# Nanobody design against a DUF2255 family protein from Chloroflexota bacterium

Target sequence: MEIETVSRDGVVHRTIIWIVADDRDAHVRSVRGARGRWYRELRDRPEGALILAGNRVPVRGVAASDAASIELVSDLLRAKYGHRSAASTESMLTPETLPTTLRLEPA

Starting nanobody, numbered sequentially along the chain: QVQLVESGGGLVQAGGSLRLSCAASGRFFDELDIGWFRQAPGKEREIVGAIDALSRSTYYADSVRGRVTISRDYAQNTVYLQMNSLKPEDTAVYYCAAAPLLRRARARRPSLWSYWGQGTQVTVSS

The two are predicted to dock like this:
Amino acid sequence: MEIETVSRDGVVHRTIIWIVADDRDAHVRSVRGARGRWYRELRDRPEGALILAGNRVPVRGVAASDAASIELVSDLLRAKYGHRSAASTESMLTPETLPTTLRLEPA
Amino acid sequence: QVQLVESGGGLVQAGGSLRLSCAASGRFFDELDIGWFRQAPGKEREIVGAIDALSRSTYYADSVRGRVTISRDYAQNTVYLQMNSLKPEDTAVYYCAAAPLLRRARARRPSLWSYWGQGTQVTVSS
Repeated sequence: MEIETVSRDGVVHRTIIWIVADDRDAHVRSVRGARGRWYRELRDRPEGALILAGNRVPVRGVAASDAASIELVSDLLRAKYGHRSAASTESMLTPETLPTTLRLEPA
Repeated sequence: QVQLVESGGGLVQAGGSLRLSCAASGRFFDELDIGWFRQAPGKEREIVGAIDALSRSTYYADSVRGRVTISRDYAQNTVYLQMNSLKPEDTAVYYCAAAPLLRRARARRPSLWSYWGQGTQVTVSS
């Protein structure tokens, strides 16, 4: 699935992302850490969207970089992707990526 | 767009089991929440259960109290509703539904579901 973000100049970008959720919240993390374009754009302008089966679903990105949230999201990433994509999952668990953990809320 | 086709309904005796199928169109099937609803004559449509697309967890209405299981077959683009220990009160038209990003709190509301199948009749005789 993709996240839609908007640059300061109003340019719309769509980026393929991994998303994880429990019963309460959905979360995302930048594999490129703080350099990730979608992460920087969403931190600057938190109003974005998820693209789900061709449907645009408005969301708001909220920092979730406290230790408990980081650990929860790391566990969810391992559970969802770890068996299918072990190397890619490990790239999502580096010190550079952990602080880029965001919660996606309905907008 | 998304098309949903239910099958597997029919007549079954009380205490019996039945498996309903919901075949979905397209490769984006795994990006949608999928729910099962039922409507008995003279009653409102009610949720039976759903699969959350984001968490992949299932949840069920209290009225079916451990008697149903929802499973997903990604290779066949199909969701199943396994119903066991059927009672005459389970007699209804059963509907498959799909929607993006409802999450559990909103899944009980039929008006929030975007795509619906035509329904399949389940009749449980005593």

All structures and binding effects described here are model predictions, and experiments might show something different.

## Trial 1: L32V

The edit L32V, in CDR1, reduced predicted binding. The binder's Leu32 had rested against Ala53 in a target loop, whereas the variant could not be placed reliably on the target. Valine is shorter and branches closer to the backbone, so it may have failed to reach that small nonpolar surface. The starting sequence remained the working design.

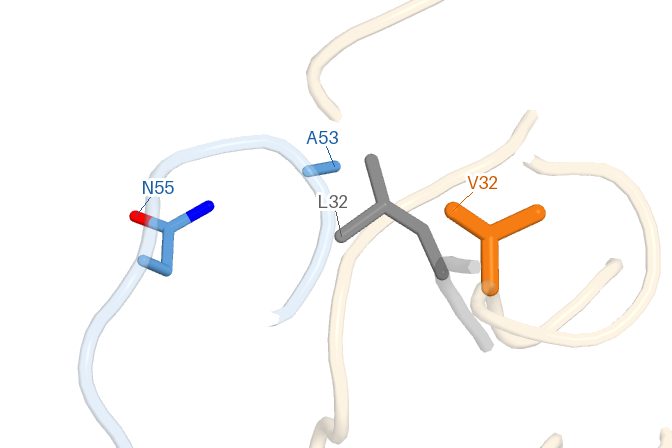
The L32V edit near target Ala53 and Asn55, with the old side chain in gray, the new one in orange and target residues in blue. Each close-up shows one of several predicted models, with close polar atoms joined by dashes; some don't hold up in repeat predictions, and the text doesn't count them.

## Trial 2: E31Y, L54I and R56K

Combining E31Y in CDR1 with L54I and R56K in CDR2 reduced predicted binding. The binder's Glu31 had contacted target Met1 and hydrogen-bonded to the backbone of target Ala53. Leu54 had lain against target Ile19, and Arg56 had grazed target Lys80. The variant's position was uncertain, so the loss could not be traced to one edit, and none was kept.

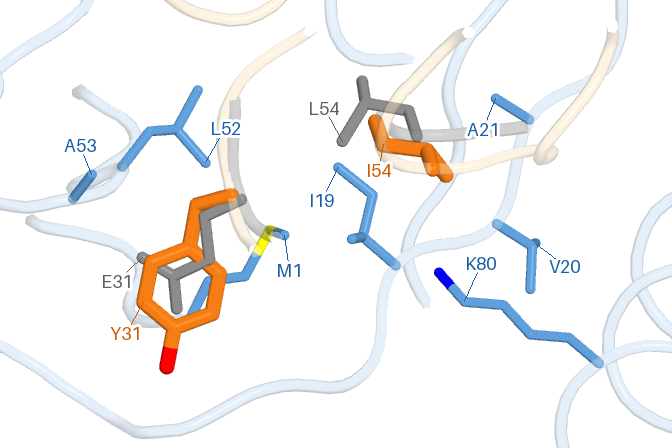
E31Y and L54I near target Met1, Ile19 and Ala53, with the variant laid onto the earlier design's pose.

## Trial 3: F28G, L54I and P100A

With F28G in CDR1, L54I in CDR2 and P100A in CDR3, predicted binding was reduced. In the working design, Phe28 met target Ala53, Leu54 met target Ile19, and Pro100 sat on target Leu52, Asn55 and Val57. Removing both rings may have cost packing or loop rigidity, but no dependable model of the complex emerged to show this. The edits were dropped.

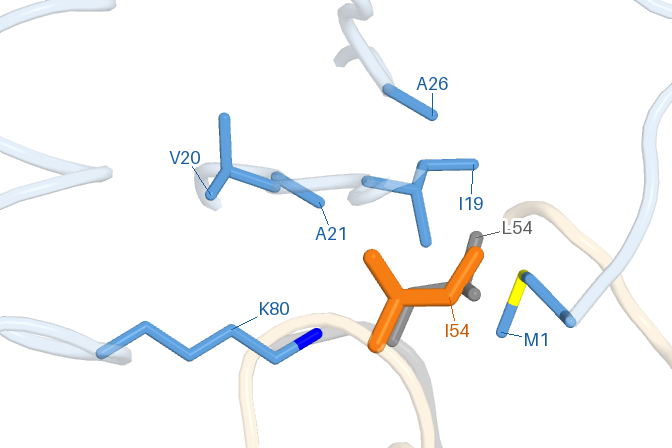
L54I beside target Met1, Ile19, Val20 and Ala21.

## Trial 4: L54T

On its own, L54T reduced predicted binding. The binder's Leu54 had made a hydrophobic contact with Ile19 on a target strand, and the variant had no well-defined pose. Threonine is smaller and carries a hydroxyl group, which probably suited this nonpolar site poorly. The working design kept leucine.

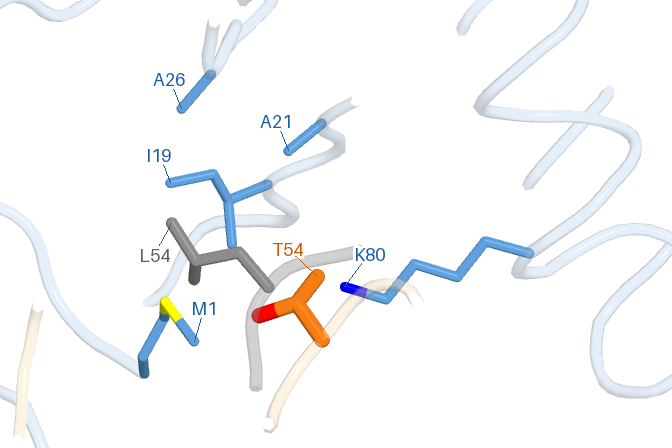
L54T near target Ile19 and Ala21, with the variant laid onto the earlier design's pose.

## Trial 5: L54I, R56E and L101W

Together, L54I and R56E in CDR2 and L101W in CDR3 improved predicted binding, and the variant became the working design. Where Leu54 had touched only target Ile19, Ile54 also reached target Met1, Val20 and Ala21, and made a backbone hydrogen bond to target Lys80. Glu56 lay against that lysine and formed a salt bridge with target Arg84, plausibly a better charge match than arginine had been.

The binder's residue 101 exchanged its contact with target Val57 for one with target Ala26. Pro100 left target Leu52 and Val57, while Arg103 traded its hydrogen bond to the backbone of target Asp22 for contact with target Pro106. No edit could be credited alone, particularly as L54I had also appeared in variants that fared worse.

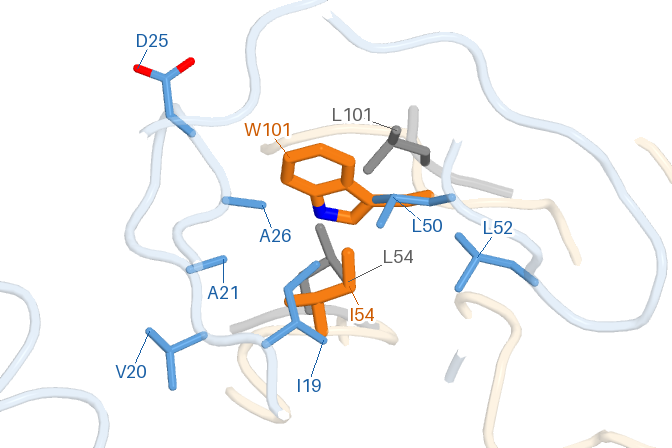
L54I and L101W among target Ile19, Val20, Ala21, Ala26 and Leu50.

## Trial 6: F28G

Predicted binding improved with the single CDR1 edit F28G, which was carried forward. Phe28 had leaned on target Ala53, whereas Gly28 only brushed it, so the contacts did not explain the gain. Glycine may have let CDR1 settle more comfortably against the target loop. The result also showed that trial 3, which included this edit, had been a poor guide to its individual effect.

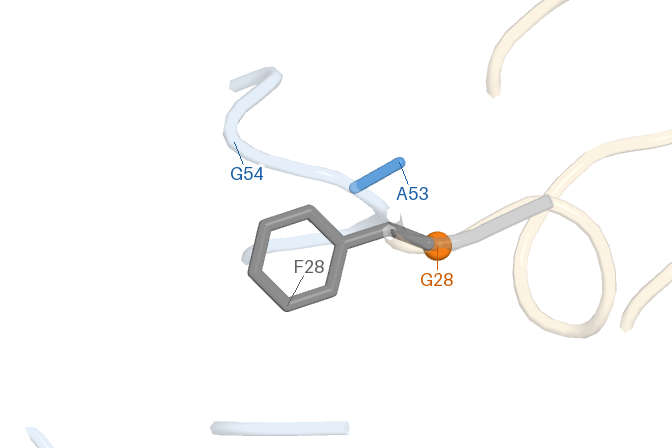
F28G next to target Ala53 and Gly54.

## Trial 7: I54F, S55E and R103K

The CDR2 edits I54F and S55E, made with R103K in CDR3, greatly reduced predicted binding and were discarded. The binder's Ile54 had fitted among target Met1, Ile19, Val20, Ala21 and Ala26, with Ser55 against target Ala21. Arg103 had contacted target Pro106 and the backbone of target Arg24. No reliable pose was found for the variant. Crowding by phenylalanine and repulsion between glutamate and target Asp22 were both possible causes.

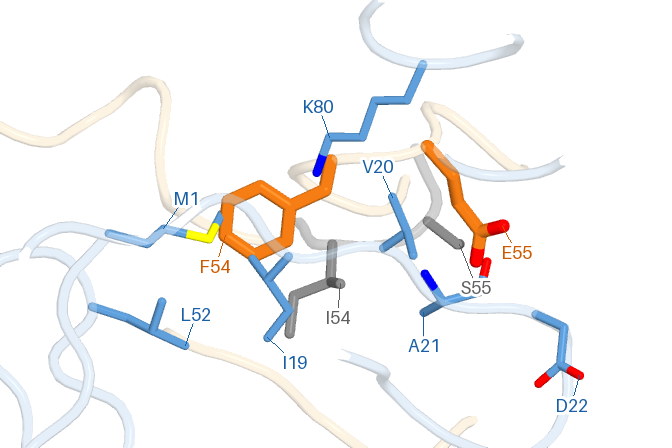
I54F and S55E near target Ile19, Ala21 and Asp22, with the variant laid onto the earlier design's pose.

## Trial 8: E31Q, L32N and I54V

Predicted binding was sharply reduced by E31Q and L32N in CDR1 together with I54V in CDR2. The binder's Glu31 had hydrogen-bonded to the backbone of target Met1 and Ala53, Leu32 had touched that alanine, and Ile54 had covered the patch around target Ile19. The edits removed a charge, made a hydrophobic position polar and shortened another. Their separate effects were unresolved, the variant's placement was doubtful, and the working design stood.

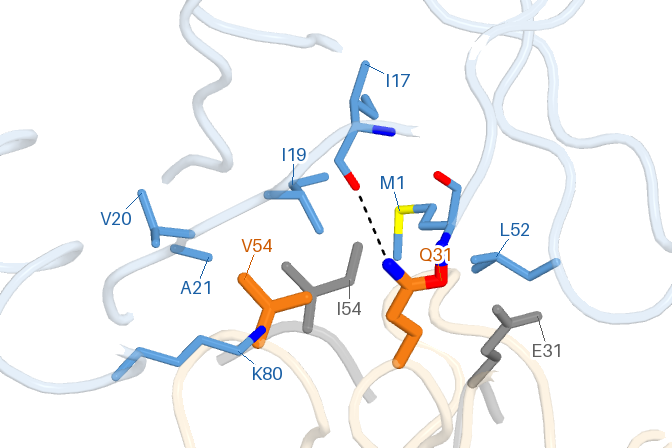
I54V and E31Q near target Met1, Ile19, Ala21 and Leu52.

## Trial 9: S55Y, E56L and W101L

S55Y and E56L in CDR2, combined with W101L in CDR3, strongly reduced predicted binding. Before the edits, the binder's Ser55 had contacted target Ala21, Glu56 target Lys80, and Trp101 target Ala26 and Leu50. The variant did not settle into a convincing pose and was not kept. Tyrosine may have been too bulky at 55, although the lost charge at 56 or the smaller side chain at 101 could also have contributed.

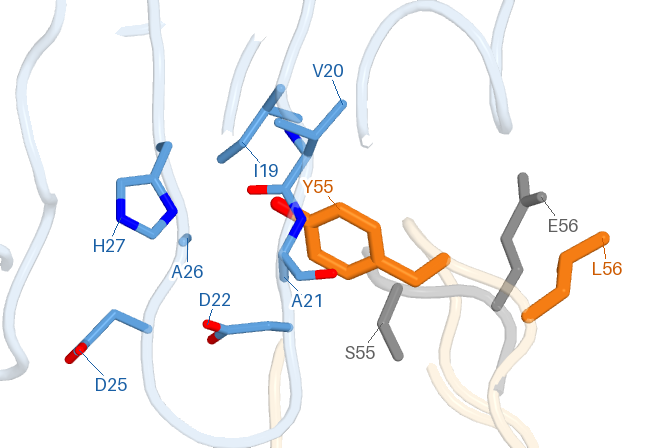
S55Y and E56L near target Ala21, Asp22 and Ala26, with the variant laid onto the earlier design's pose.

## Trial 10: G28W, A53V and W101M

G28W in CDR1, A53V in CDR2 and W101M in CDR3 together caused a large reduction in predicted binding. The nanobody adopted a different pose. Its Trp28 lay on target His13, Thr15 and Arg37, with backbone hydrogen bonds to target Arg14 and Ile16. Its residue 53, previously close to target Met1 and Lys80, met target Arg32, while residue 101 left target Ala26 and Leu50 for a backbone hydrogen bond to target Ser88. The new contacts apparently did not compensate for the old ones, and the edits were dropped.

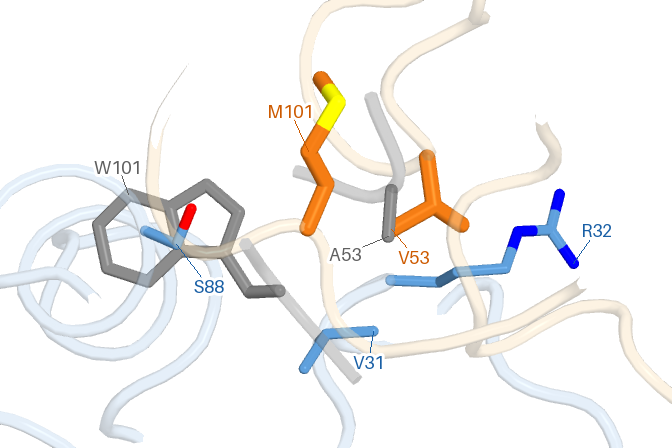
W101M and A53V near target Val31, Arg32 and Ser88, with the old binder laid onto the new pose.

## Trial 11: E31I, L32W and R104H

When E31I and L32W in CDR1 were joined by R104H in CDR3, predicted binding was greatly reduced. Isoleucine could not reproduce the side-chain hydrogen bonding of Glu31 to the target backbone, and tryptophan added bulk where Leu32 had met target Ala53. Histidine was an unlikely substitute in the salt bridge between the binder's Arg104 and target Asp23. With the pose uncertain, these explanations remained tentative, and the working design was retained.

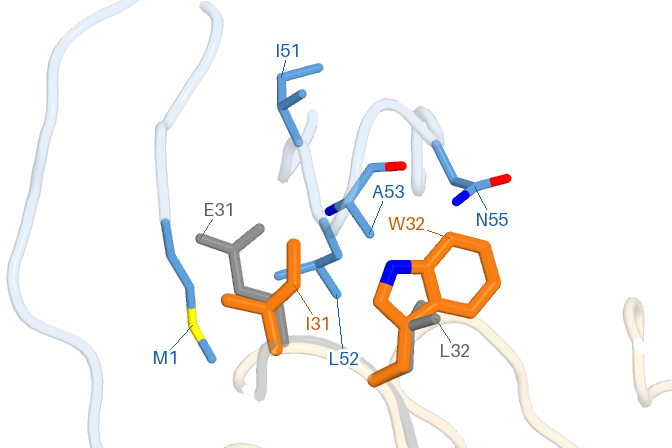
E31I and L32W near target Met1, Leu52 and Ala53, with the variant laid onto the earlier design's pose.

## Trial 12: S55T

The CDR2 edit S55T markedly reduced predicted binding. The binder's Ser55 had sat against target Ala21, and the threonine variant could not be positioned with confidence. Threonine keeps the hydroxyl and adds only a methyl group, which suggested that this position had little spare room or tolerated branching poorly. Serine stayed.

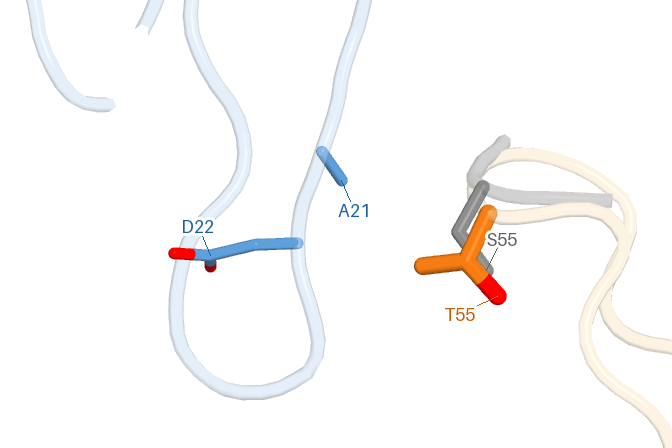
S55T beside target Ala21 and Asp22.

## Trial 13: I34V, W113Y and S114L

I34V in CDR1, with W113Y and S114L in CDR3, greatly improved predicted binding, and all three entered the working design. None of the original residues had touched the target consistently, and of their replacements only Leu114 did, grazing target Asn55. Elsewhere, the binder's Ser57 regained a hydrogen bond to target Asp23, and Pro100 returned to target Leu52 and Val57. Glu56 lost contact with target Lys80, as did Arg103 with target Pro106. The benefit may have been indirect, arising from how the loops were supported, but no edit was isolated.

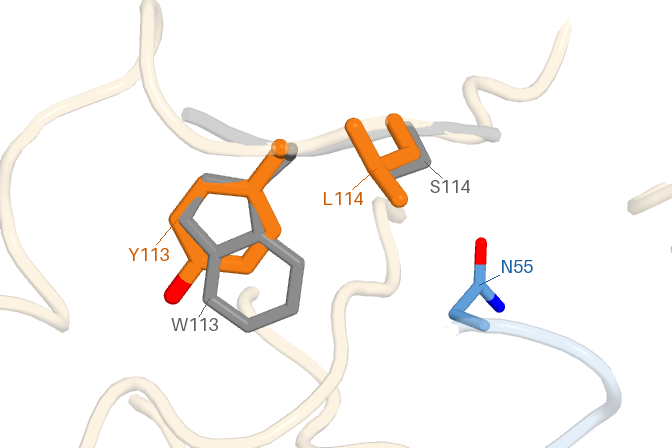
S114L and W113Y, shown with target Asn55.

## Trial 14: R27M, E31D and R103Q

Predicted binding was reduced substantially by R27M and E31D in CDR1 with R103Q in CDR3. The binder's Arg27 had barely reached target Ala53, but Glu31 had hydrogen-bonded to the backbone of target Met1 and Ala53, and Arg103 to that of target Asp22. The shorter aspartate and glutamine may have fallen short of those partners. The variant offered no trustworthy pose in which to check this, and it was set aside.

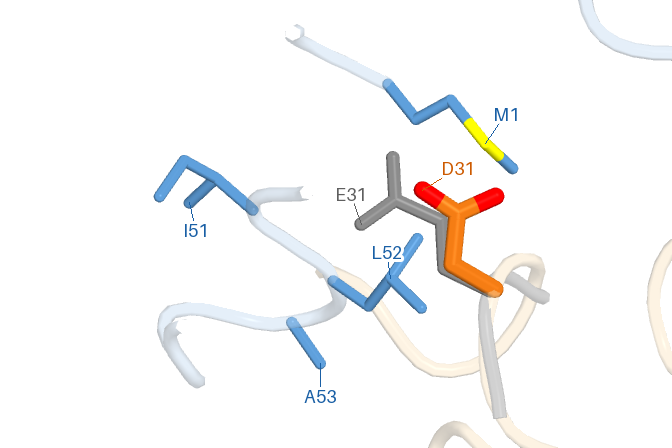
E31D near target Met1, Leu52 and Ala53, with the variant laid onto the earlier design's pose.

## Trial 15: I54S, S57D and P100V

I54S and S57D in CDR2, together with P100V in CDR3, greatly reduced predicted binding. Serine removed most of the nonpolar surface that Ile54 had presented to target Ile19 and its neighbors. Aspartate put a negative charge where Ser57 had hydrogen-bonded to target Asp23, and valine replaced the proline ring lying on target Leu52, Asn55 and Val57. Any of these could have contributed. The variant's pose was unresolved, and no edit was retained.

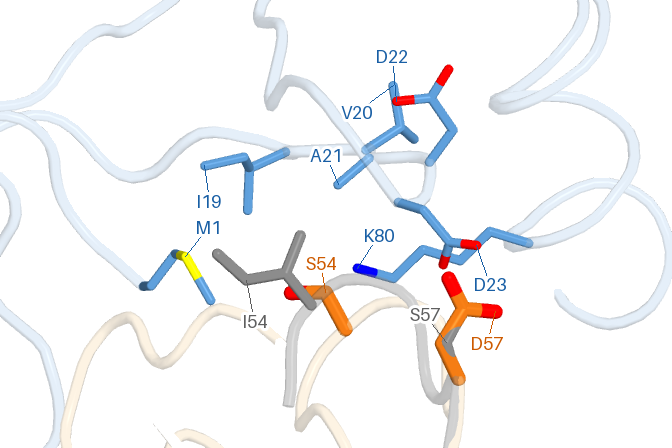
I54S and S57D near target Ile19, Ala21 and Asp23, with the variant laid onto the earlier design's pose.

## Trial 16: P100A, W101F and A107V

The CDR3 edits P100A, W101F and A107V left predicted binding essentially unchanged. Ala100 kept only target Leu52 of proline's partners. Like tryptophan, Phe101 covered target Ala26, Leu50, Val57 and Val59, but it gave up Leu52 and reached Leu104 and Pro106. Residue 107 stayed clear of the target, while the binder's Arg106 and Leu114 settled against target Pro106 and Asn55, respectively. Gains and losses may have balanced, and the working design was not replaced.

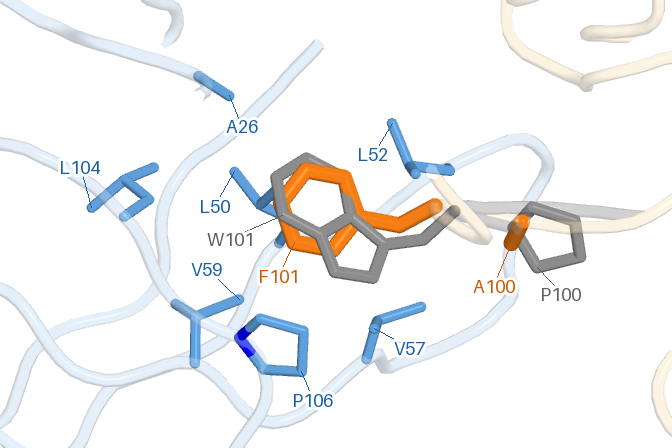
W101F and P100A against target Ala26, Leu50, Leu52, Val57 and Val59.

## Trial 17: L114Y

The single CDR3 edit L114Y greatly reduced predicted binding. Tyr114 made fuller contact with target Asn55 than leucine had, and Arg103 picked up target Pro106. However, Trp101 lost target Leu52 and Val57, and Ser57 lost its hydrogen bond to target Asp23. The larger ring probably shifted the binder, gaining a peripheral contact at the expense of more useful ones. Leucine was kept.

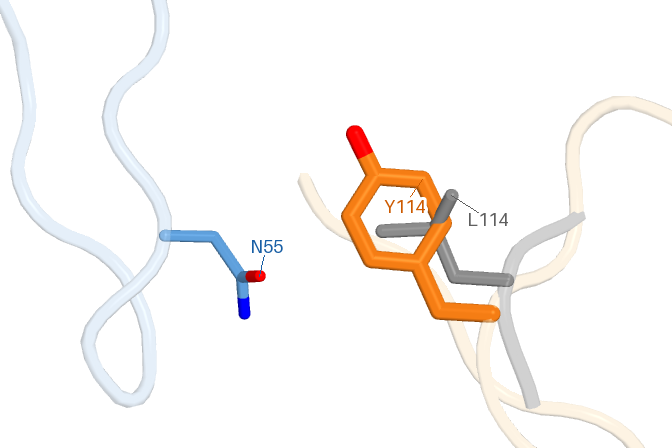
L114Y beside target Asn55.

## Trial 18: G28F, W101L and Y113W

Restoring the starting residues through G28F, W101L and Y113W sharply reduced predicted binding, and the reversions were rejected. The binder's Phe28 again rested on target Ala53, and residue 113 still had no steady target contact. Leu101 touched only target Val57, whereas tryptophan had also spanned Ala26, Leu50, Leu52 and Val59. This loss of hydrophobic coverage was a likely contributor, although trial 6 had also favored glycine over phenylalanine at 28.

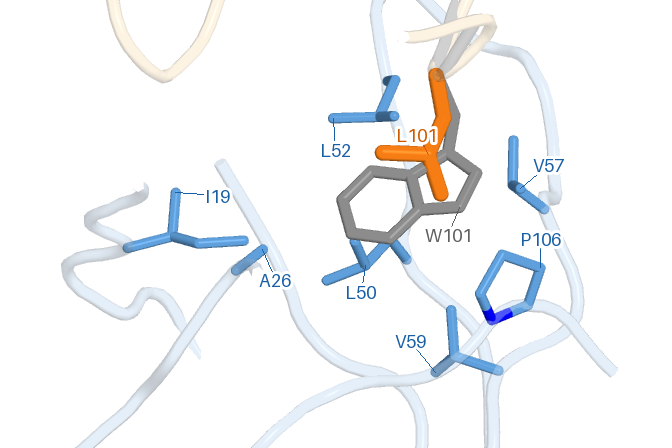
W101L among target Ala26, Leu50, Leu52, Val57 and Val59.

## Trial 19: R27G, G28N and S57N

With R27G and G28N in CDR1 and S57N in CDR2, predicted binding was reduced. Residue 27 lost its slight contact with target Ala53, Asn28 pressed against that alanine, and Asn57 preserved the hydrogen bond to target Asp23. Glu56 formed a salt bridge with target Arg84 and Arg103 touched target Pro106, but Trp101 lost target Leu52, Val57 and Val59. The added contacts apparently did not offset that lost packing, and the edits were not adopted.

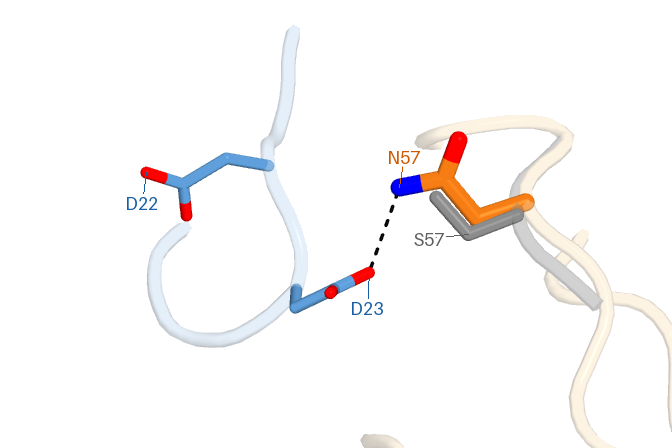
S57N beside target Asp22 and Asp23.

## The final design and what the target favors

The best design came from trial 13 and carried F28G, I34V, L54I, R56E, L101W, W113Y and S114L. Its predicted binding was greatly improved over the start, and its interface was modelled with confidence.

Final sequence: QVQLVESGGGLVQAGGSLRLSCAASGRGFDELDVGWFRQAPGKEREIVGAIDAISESTYYADSVRGRVTISRDYAQNTVYLQMNSLKPEDTAVYYCAAAPWLRRARARRPSLYLYWGQGTQVTVSS

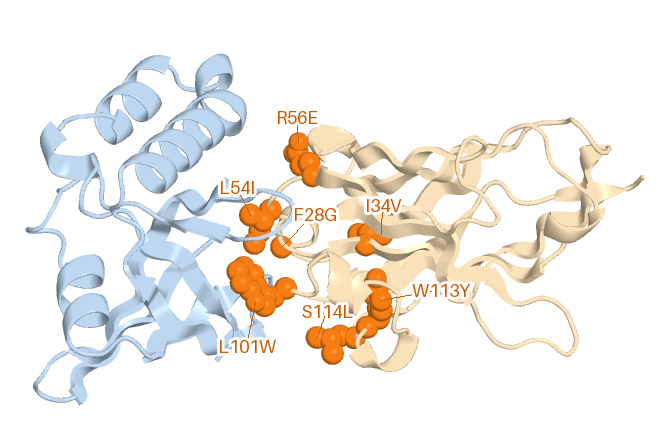
The final complex, with the target in pale blue, the binder in pale orange and side chains that differ from the start as orange spheres.

The predictions favored hydrophobic cover on two patches of the target's strands. Binder position 54 suited a nonpolar side chain such as isoleucine against target Met1, Ile19, Val20 and Ala21. Position 101 suited an aromatic ring over target Ala26, Leu50, Leu52, Val57 and Val59, with Pro100 alongside. Tryptophan served there, and phenylalanine with Ala100 was tolerated in one combination.

Around these patches, the favored design used Glu31 to hydrogen-bond to the backbone of target Met1 and Ala53, with Leu32 against that alanine. Its Ser57 bonded to target Asp23, Arg103 to the backbone of target Asp22, and Tyr115 to target Asn55. Support for these polar residues came from contacts and combined edits only.

Single edits favored glycine over phenylalanine at binder position 28, and argued against valine at 32, threonine at 54 or 55, and tyrosine at 114. More broadly, the predictions favored keeping position 55 small, retaining Val34, Tyr113 and Leu114 as a set, and avoiding extra bulk at the rim that draws Trp101 off its hydrophobic patch.